The binder covers a patch of bacterial pyrrolidone-carboxylate peptidase built mostly from loops, where exposed backbone lies among charged and aromatic side chains. The binder is a nanobody, and its three variable loops, CDR1, CDR2 and CDR3, all reach this surface.

Target sequence: MKILVSGFDPFGGEKINPAIESVKLLPDSIKGNEIIKIEIPTVIGKSVDKLKEKIKEVKPDVVISVGQAGGREDITVERVAINVDDCRIKDNEGNQPIDEKIAEDGPDAYLLTLPIKAMVENIKSANIPASVSNTAGTFICNHVAYGMAHVRATEYPNMRTGFIHIPFLPEQVLNKPHTASMNLDTIAKALEKAIEAVIDNDEDIKVTGGKTH

Starting nanobody: EVQLVESGGGLVRAGGSLRLSCAASLRGYEDNPVRVGWFRQDPGKEREFVAAISLRYGSTSYPDSVKGRFTISKDNARNAVYLQMNNLKPEDTAVYYCAVTIFFSGIPDPDEYWGQGTQVTVSS

The predicted pose of the binder on its target:
């Protein structure tokens, strides 16, 4: 399999984004499957456009997008993306759509097509806290999750897509009193475990509550 | 739509107890991670962290100066967070502030909201 993994560039005046930094730590191959890494802009529209160009070039079997959700204490694997941009703040190019559809021709929501329960269980098997999340928000992370699900549904029906949210790094919370964080090494290991679960649970997400290996 | 109301401050003798309350209205943020904390400040000093609780996870944290004496808890039915302060010492005398921190996906900078403060005075 070819697995395309994306992370966002730094937002605002930040020097780093843990999303892309954790993706950079992934090996180039997992269980004999190629891992292709891409940094995407934290920009409504352009984020999805850059991924579309890469998908056309690479023809991946799986697309996994990674974003940060500070304040969450565990790794969260997203179940759903919704067809709305409702941006509380401006992105890196000043865009701030409010109650606008991401895709005019798309449904109100997509269930994401990764084996999310198997991913969570495999992360937890490495003693890393993880759970399924039912909201990716209404900003850039949901925008990309929905956009990729729509590209899958309309252009690449055999491709599977999903989204993983990661916590703050310790260095991001030095001035945020008593805010949860997770080391970058631990986050990267969690991503690797999630990818192993995607590899081991081929396309059939129909099995629930059973053995996931 | 964040509203904070603090109560429960007052005068108490050393060794005594007080219970502070922070009632927080978080309409529109039901799906966000929210951390509620207590901070205290003496005149001319920097604000000091006292306790925090995550509303989503229930996890708590305390500095060594209050650990074992202070307990933060939440009451979901009343939309309130409490700070139980036991074995109070004169050095605990301060204005105590409730603070709410709301986190957002894809955004490293959270929103912070502060209460007006409630005076706690511990006499010898």
């Amino acid at each position: 399999m070819k697995i395309l993994v994306s992370g966002f560039d730094p937002f605002g005046g930040e020097k780093i984004n843990p999303a892309i930094e954790s993706v950079k730590l992934l090996p180039d191959s997992i269980k004999g499957n190629e891992i292709i890494k891409i940094e995407i802009p934290t920009v409504i529209g352009k984020s999805v456009d850059k991924l579309k160009e890469k998908i056309k070039e690479v023809k991946p079997d799986v697309v996994i997008s990674v974003g940060q959700a500070g304040g969450r204490e565990d790794i969260t694997v997203e179940r759903v993306a919704i067809n709305v941009d409702d941006c509380r703040i401006k992105d890196n190019e000043g865009n701030q759509p409010i109650d606008e559809k991401i895709a005019e021709d798309g449904p109100d929501a997509y269930l994401l097509t990764l084996p999310i329960k198997a991913m969570v269980e495999n992360i937890k098997s490495a003693n890393i806290p993880a759970s399924v999340s039912n909201t990716a928000g209404t900003f850039i992370c949901n925008h990309v999750a929905y956009g990729m699900a729509h590209v899958r549904a309309t252009e690449y029906p055999n491709m599977r897509t999903g989204f993983i949210h990661i916590p703050f790094l310790p260095e991001q919370v030095l001035n945020k009193p008593h805010t949860a964080s997770m080391n970058l090494d631990t986050i990267a290991k969690a991503l690797e475990k999630a990818i192993e679960a995607v590899i081991d649970n081929d396309e059939d997400i129909k099995v629930t509550g059973g053995k996931t290996h | 739509e964040v509203q904070l109301v603090e109560s429960g401050g007052g005068l108490v003798r050393a060794g005594g107890s007080l219970r502070l309350s922070c009632a927080a209205s978080l309409r529109g943020y039901e799906d966000n991670p929210v951390r509620v904390g207590w901070f205290r400040q003496d005149p001319g000093k920097e604000r000091e962290f006292v306790a925090a609780i995550s509303l989503r996870y229930g996890s708590t944290s305390y500095p060594d100066s209050v650990k074992g004496r202070f307990t933060i808890s939440k009451d979901n039915a009343r939309n309130a967070v409490y700070l139980q302060m036991n074995n109070l010492k004169p050095e605990d005398t301060a204005v105590y502030y409730c603070a709410v921190t709301i986190f957002f996906s894809g955004i490293p900078d959270p929103d912070e909201y502060w209460g007006q403060g409630t005076q706690v005075t511990v006499s010898s």

Every structure and binding effect here comes from computation, not from measurement. Residues are numbered sequentially along each chain, without an antibody numbering scheme. Substitutions are always in the binder, and each variant is compared with the parent, the best design up to that point.

## Position 103

Problem: If we introduce F103→S in CDR3, should we expect the binder to improve?

Solution: No, expect a large decline. The parent's F103 lies against target G70, G71, F168 and T179, whereas the variant cannot be placed reliably. Glycines leave backbone exposed for a flat ring to cover, and a small, polar serine probably leaves that space empty.

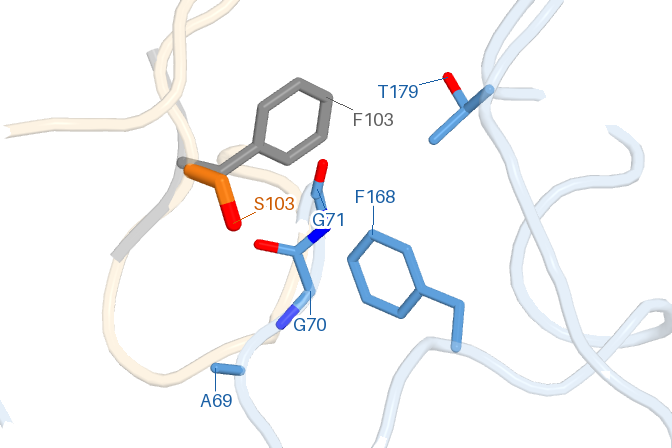
F103→S overlaid on the parent's pose near target G70, G71, F168 and T179, with the old side chain gray, the new one orange and target residues blue. Each close-up shows one of several predicted models, with close polar atoms joined by dashes; the discussion ignores those that don't recur across predictions.

## Position 104

Problem: Is the F104→L variant, in CDR3, predicted to strengthen or weaken binding?

Solution: It is predicted to weaken it greatly. F104 rests against target R88, and with leucine no dependable complex emerges. Both side chains are hydrophobic, so the missing ingredient may be the aromatic face, which suits arginine's flat, positive end.

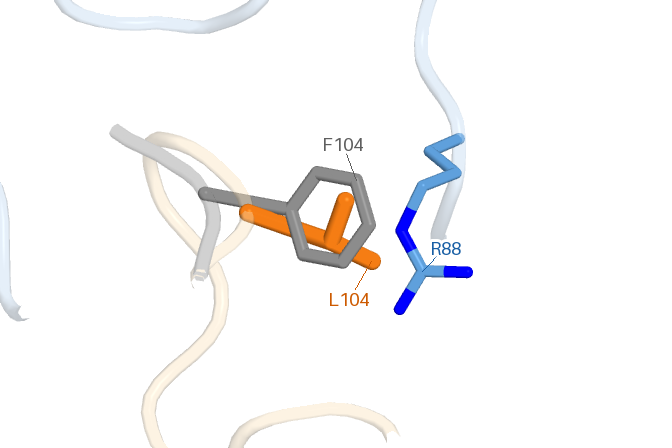
F104→L overlaid on the parent's pose beside target R88.

## Position 60

Problem: If we make T60→Y in CDR2, do we lose affinity?

Solution: No, we are predicted to gain it. T60 has no persistent contact, and tyrosine only grazes target H178. Elsewhere, binder R35 gains a hydrogen bond to target T179, binder S59 gains one to target H178, and binder D109 is no longer close to the like-charged target E14. The benefit may therefore be indirect. This variant becomes the parent.

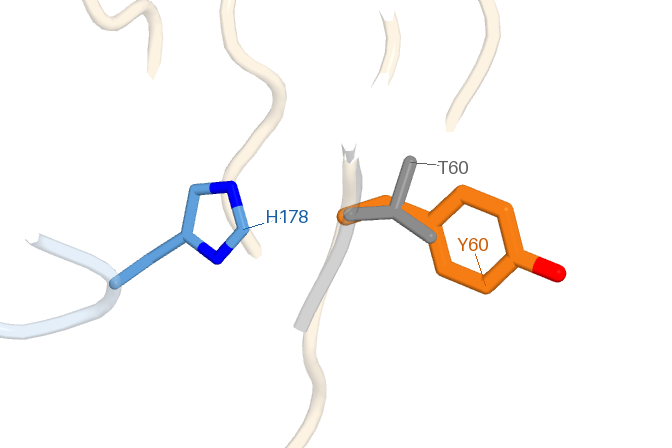
T60→Y beside target H178.

## Position 111

Problem: Is this binder improved by D111→E in CDR3?

Solution: It appears so, in the model. Both acids form a salt bridge with target R88, so the contacts alone do not explain the gain. Glutamate's extra carbon may let the charges meet more comfortably. The parent now carries T60→Y + D111→E.

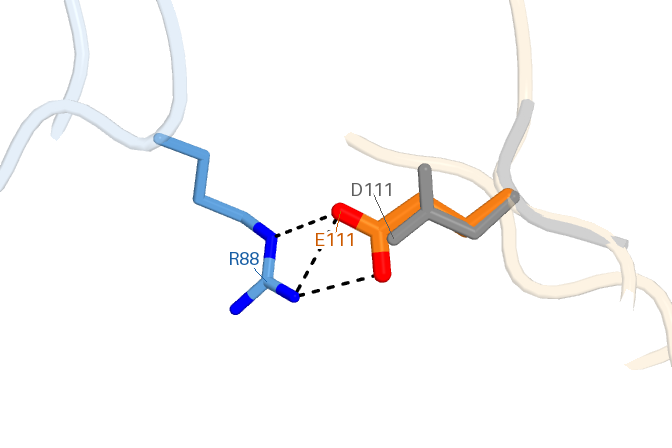
D111→E beside target R88.

## Position 33

Problem: Rank P33→V, in CDR1, against the parent: which binds more strongly?

Solution: The parent, by a wide predicted margin. P33 sits against target G71 and R72, but the valine variant finds no convincing placement. Proline restricts the backbone, and this parent may depend on that restraint.

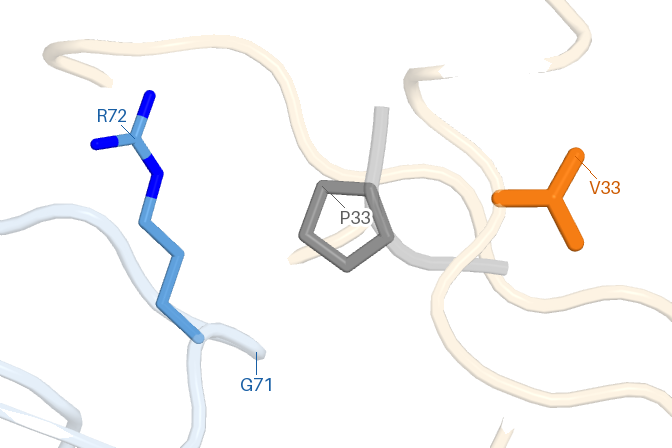
P33→V near target G71 and R72.

## Position 54

Problem: If we introduce S54→Y in CDR2, should we expect improvement?

Solution: No, expect a steep decline. S54 just brushes target E73 and H178, and with tyrosine the binding arrangement becomes uncertain. Light contact need not mean spare room: the ring probably crowds this spot.

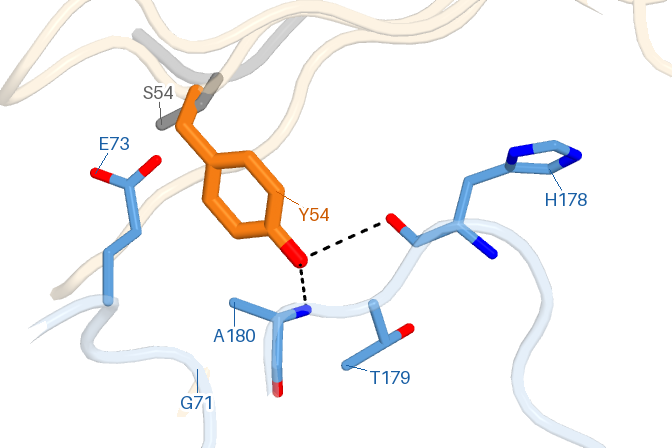
S54→Y near target G71, E73, H178 and T179.

## Position 104 again

Problem: Is F104→A predicted to strengthen or weaken binding?

Solution: It is predicted to weaken it sharply. Where the ring leaned on target R88, alanine only skims R88 and G70. Binder F39 and F49 also lose target P177, and binder A52 loses target H178, which F49 now meets instead. As with leucine, the result suggests that the ring helps seat the binder.

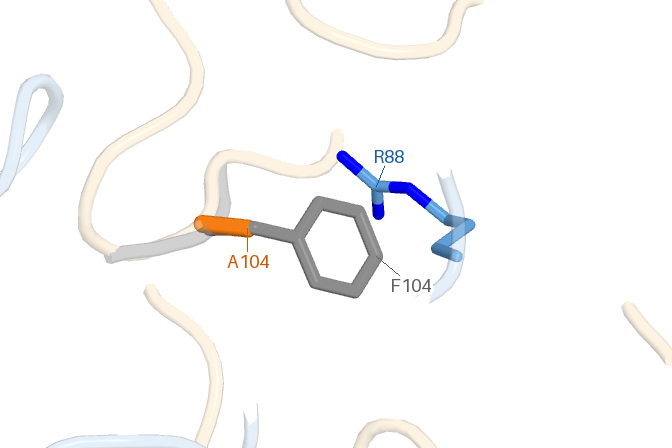
F104→A beside target R88.

## Position 105

Problem: If we make S105→E in CDR3, do we lose affinity?

Solution: No, predicted affinity is kept. Serine hydrogen-bonds to target H165 and the backbone of target A136. Glutamate gives up those bonds, lies against target A69, R72, A136, G137 and H165, and forms a salt bridge with R72. Binder D31 meanwhile loses target T135. Gains and losses seem to cancel, and the parent keeps serine.

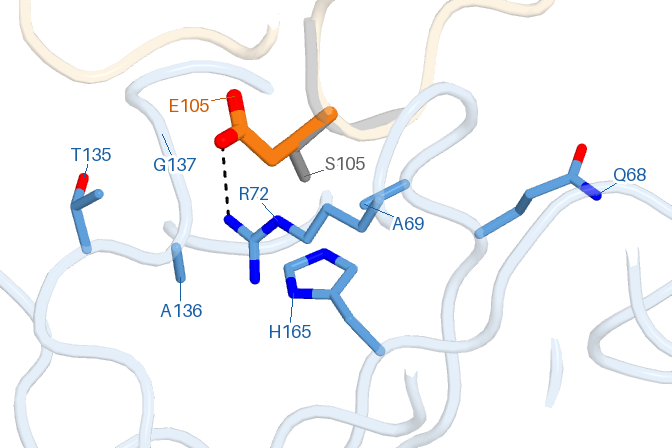
S105→E among target A69, R72, A136, G137 and H165.

## Positions 35 and 104

Problem: Is this binder improved by R35→F + F104→Y, in CDR1 and CDR3?

Solution: It appears not; predicted binding is much worse. R35 hydrogen-bonds to the backbone of target P177 and contacts P177 and H178, while F35 makes only glancing contact with target G71 and H178. Y104 stays against target R88 and adds a hydrogen bond to it. Binder R56 now presses on target R72 and approaches target K211, both positive like itself. A poorly fitting F35 or charge repulsion could contribute, but neither substitution can be blamed alone.

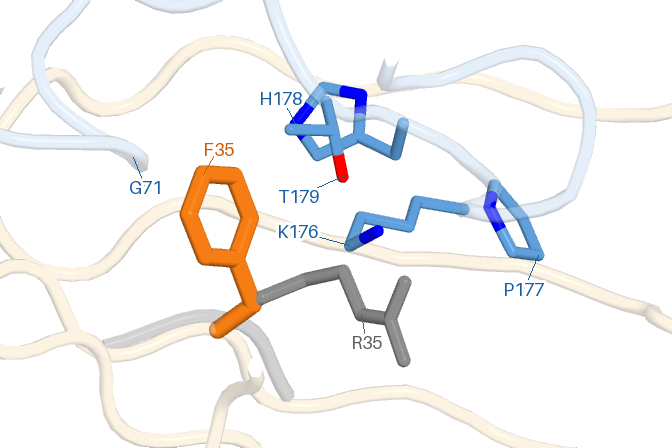
R35→F near target G71, P177 and H178.

## Position 54 again

Problem: Rank S54→T against the parent: which binds more strongly?

Solution: The parent is predicted to. Threonine turns serine's faint contact with target E73 into a hydrogen bond, and binder Y57 gains one to target D74. These additions do not explain a loss. Together with the tyrosine result, it suggests that even one extra methyl group is awkward here.

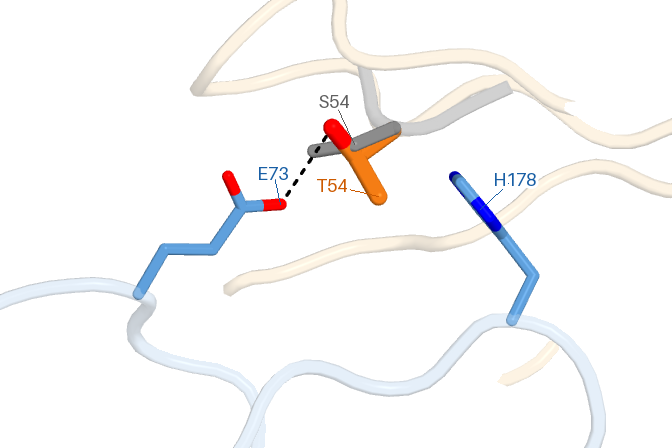
S54→T near target E73 and H178.

## Position 107

Problem: If we introduce I107→E in CDR3, should we expect improvement?

Solution: No, expect no meaningful change. Isoleucine nestles against target I89 and F139. Glutamate keeps both contacts and adds contact and a salt bridge with target R88. That pairing may only repay the cost of putting a charge beside hydrophobic residues. The parent keeps isoleucine.

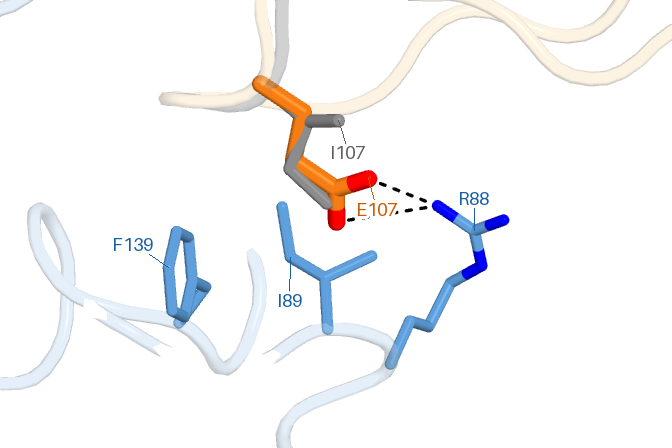
I107→E near target R88, I89 and F139.

## Position 106

Problem: Is G106→R, in CDR3, predicted to strengthen or weaken binding?

Solution: It is predicted to weaken it severely. G106 makes a backbone-to-backbone hydrogen bond with target Q68, and the arginine variant has no trustworthy bound structure. So close an approach probably leaves no room for a long side chain.

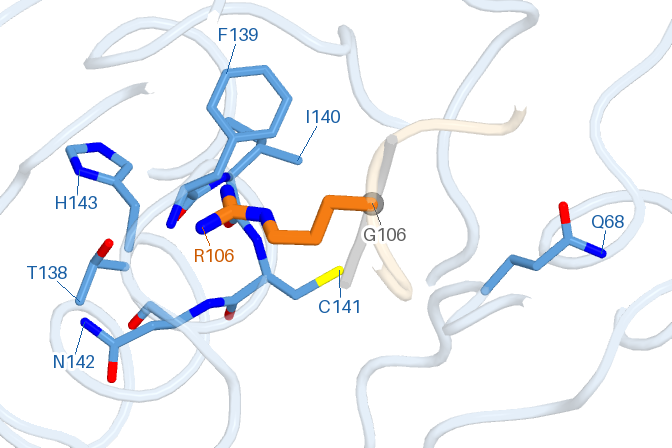
G106→R overlaid on the parent's pose near target Q68, F139 and C141.

## Positions 59 and 60

Problem: If we make S59→T + Y60→K in CDR2, do we lose affinity?

Solution: Yes, predicted affinity falls. S59 hydrogen-bonds to target E73 and H178, but T59 keeps only E73, and K60 lacks tyrosine's light touch on H178. Binder F39 and F49 leave target P177 and binder A52 leaves H178, although F49 picks up H178 and binder Y57 bonds to target D74. A looser hold on target P177 and H178 is a plausible cause, and either substitution could be responsible.

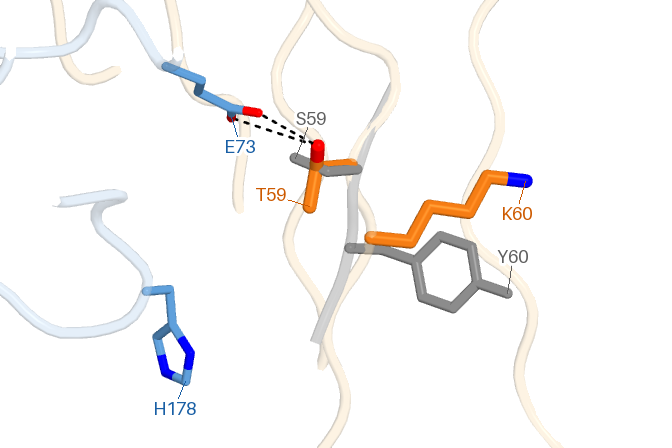
S59→T + Y60→K near target E73 and H178.

## Positions 103 and 108

Problem: Is this binder improved by F103→M + P108→G in CDR3?

Solution: It appears not; modelled binding worsens drastically, with no reliable placement. In the parent, F103 covers target G70, G71, F168 and T179, and P108 meets target F11. Both substitutions trade a rigid ring for flexibility, which may unsettle the loop, but their effects cannot be separated.

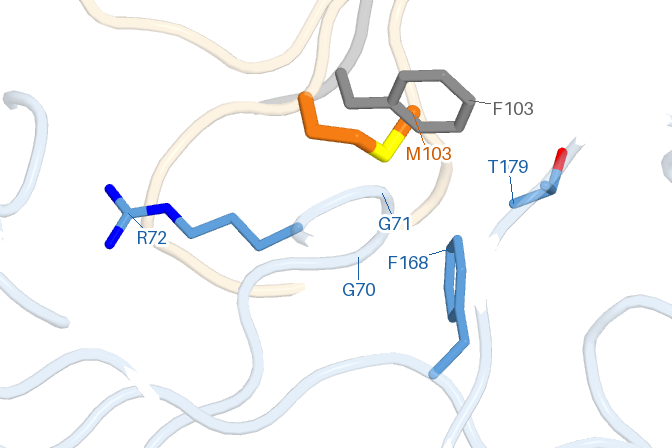
F103→M near target G70, G71, F168 and T179.

## Position 113

Problem: Rank Y113→G, in CDR3, against the parent: which binds more strongly?

Solution: The parent is predicted to be far stronger, and the variant's position on the target is unresolved. Y113 has only marginal contact with target R88, too little to explain this. The tyrosine may instead support the shape of CDR3.

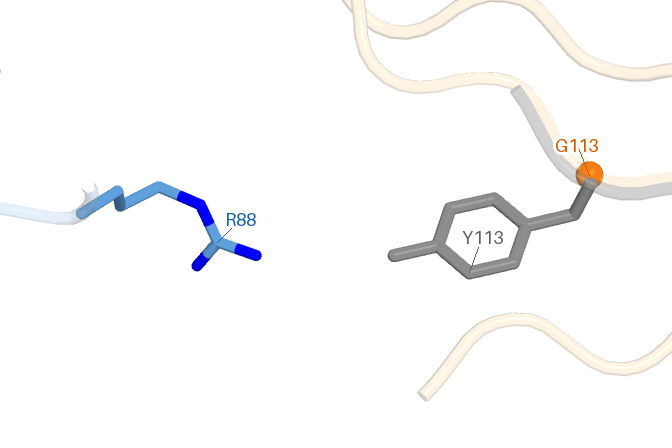
Y113→G overlaid on the parent's pose near target R88.

## Positions 35 and 56

Problem: If we introduce R35→I + R56→T, in CDR1 and CDR2, should we expect improvement?

Solution: Yes, improvement is expected. I35 gives up arginine's contact and backbone hydrogen bond with target P177 but still rests against target H178. T56 makes no lasting contact, and the positive charge that R56 held near target R72 is gone. Relief of repulsion and a snug isoleucine are both plausible reasons, though neither is tested alone. Both substitutions join the parent.

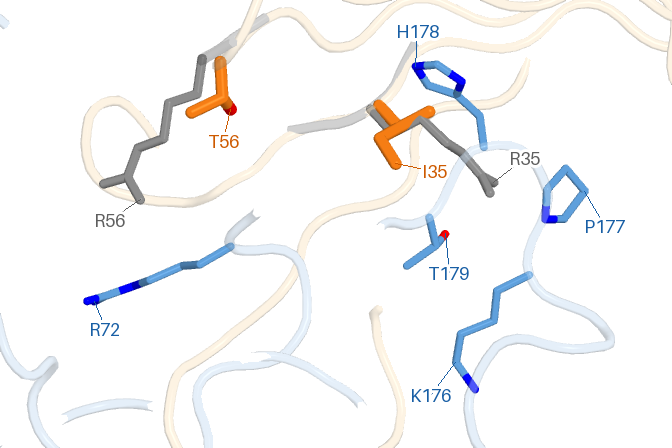
R35→I + R56→T near target R72, P177 and H178.

## Position 33 again

Problem: In this new parent, is P33→V predicted to strengthen or weaken binding?

Solution: Neither; predicted binding stays about the same. Valine lies against target G71 and R72 just as proline does. The same substitution was very costly before R35→I + R56→T, so the need for proline seems to depend on the surrounding sequence. The parent keeps P33.

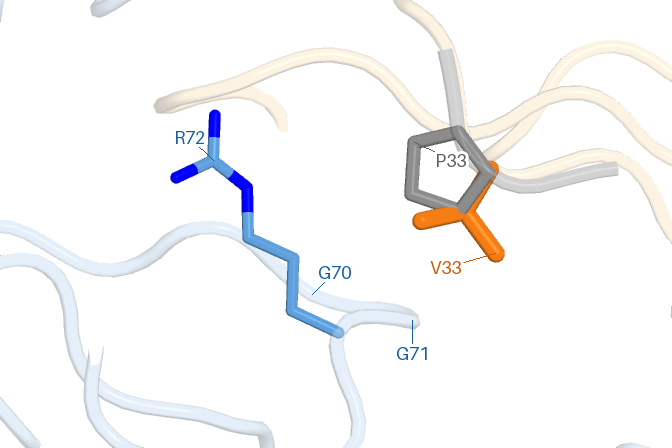
P33→V near target G70, G71 and R72.

## What the predictions favor

The best design carries R35→I + R56→T + T60→Y + D111→E. It is predicted to bind far better than the starting nanobody, and its interface is modelled with confidence.

Final sequence: EVQLVESGGGLVRAGGSLRLSCAASLRGYEDNPVIVGWFRQDPGKEREFVAAISLTYGSYSYPDSVKGRFTISKDNARNAVYLQMNNLKPEDTAVYYCAVTIFFSGIPDPEEYWGQGTQVTVSS

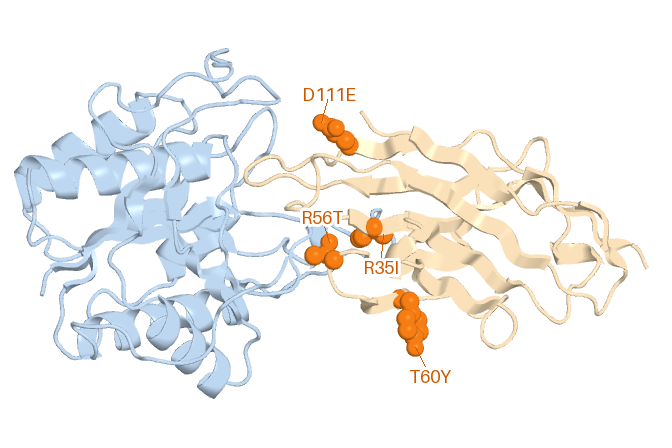
The final complex, with the target pale blue, the binder pale orange and side chains that differ from the start as orange spheres.

In CDR3, the predictions favor phenylalanine at 103 over the target's G70 and G71, phenylalanine at 104 against target R88, and glutamate at 111 to pair with that arginine. They favor glycine at 106, where the backbones meet, and tyrosine at 113 despite its slight contact. Positions 105 and 107 are more forgiving: each accepts a glutamate that reaches a target arginine, with no predicted gain.

Around target E73, P177 and H178, the favored binder keeps small serines at 54 and 59 and tyrosine at 60, while framework F39 and F49 rest against P177. Isoleucine at 35 with neutral threonine at 56 is preferred to two arginines. Position 33 takes proline, or valine once that pair is in place.

The predictions argue against stripping the rings from CDR3, adding bulk at 54 or 106, and, more tentatively, placing positive charge near target R72. An extra hydrogen bond or salt bridge is not enough by itself to improve predicted binding on this surface.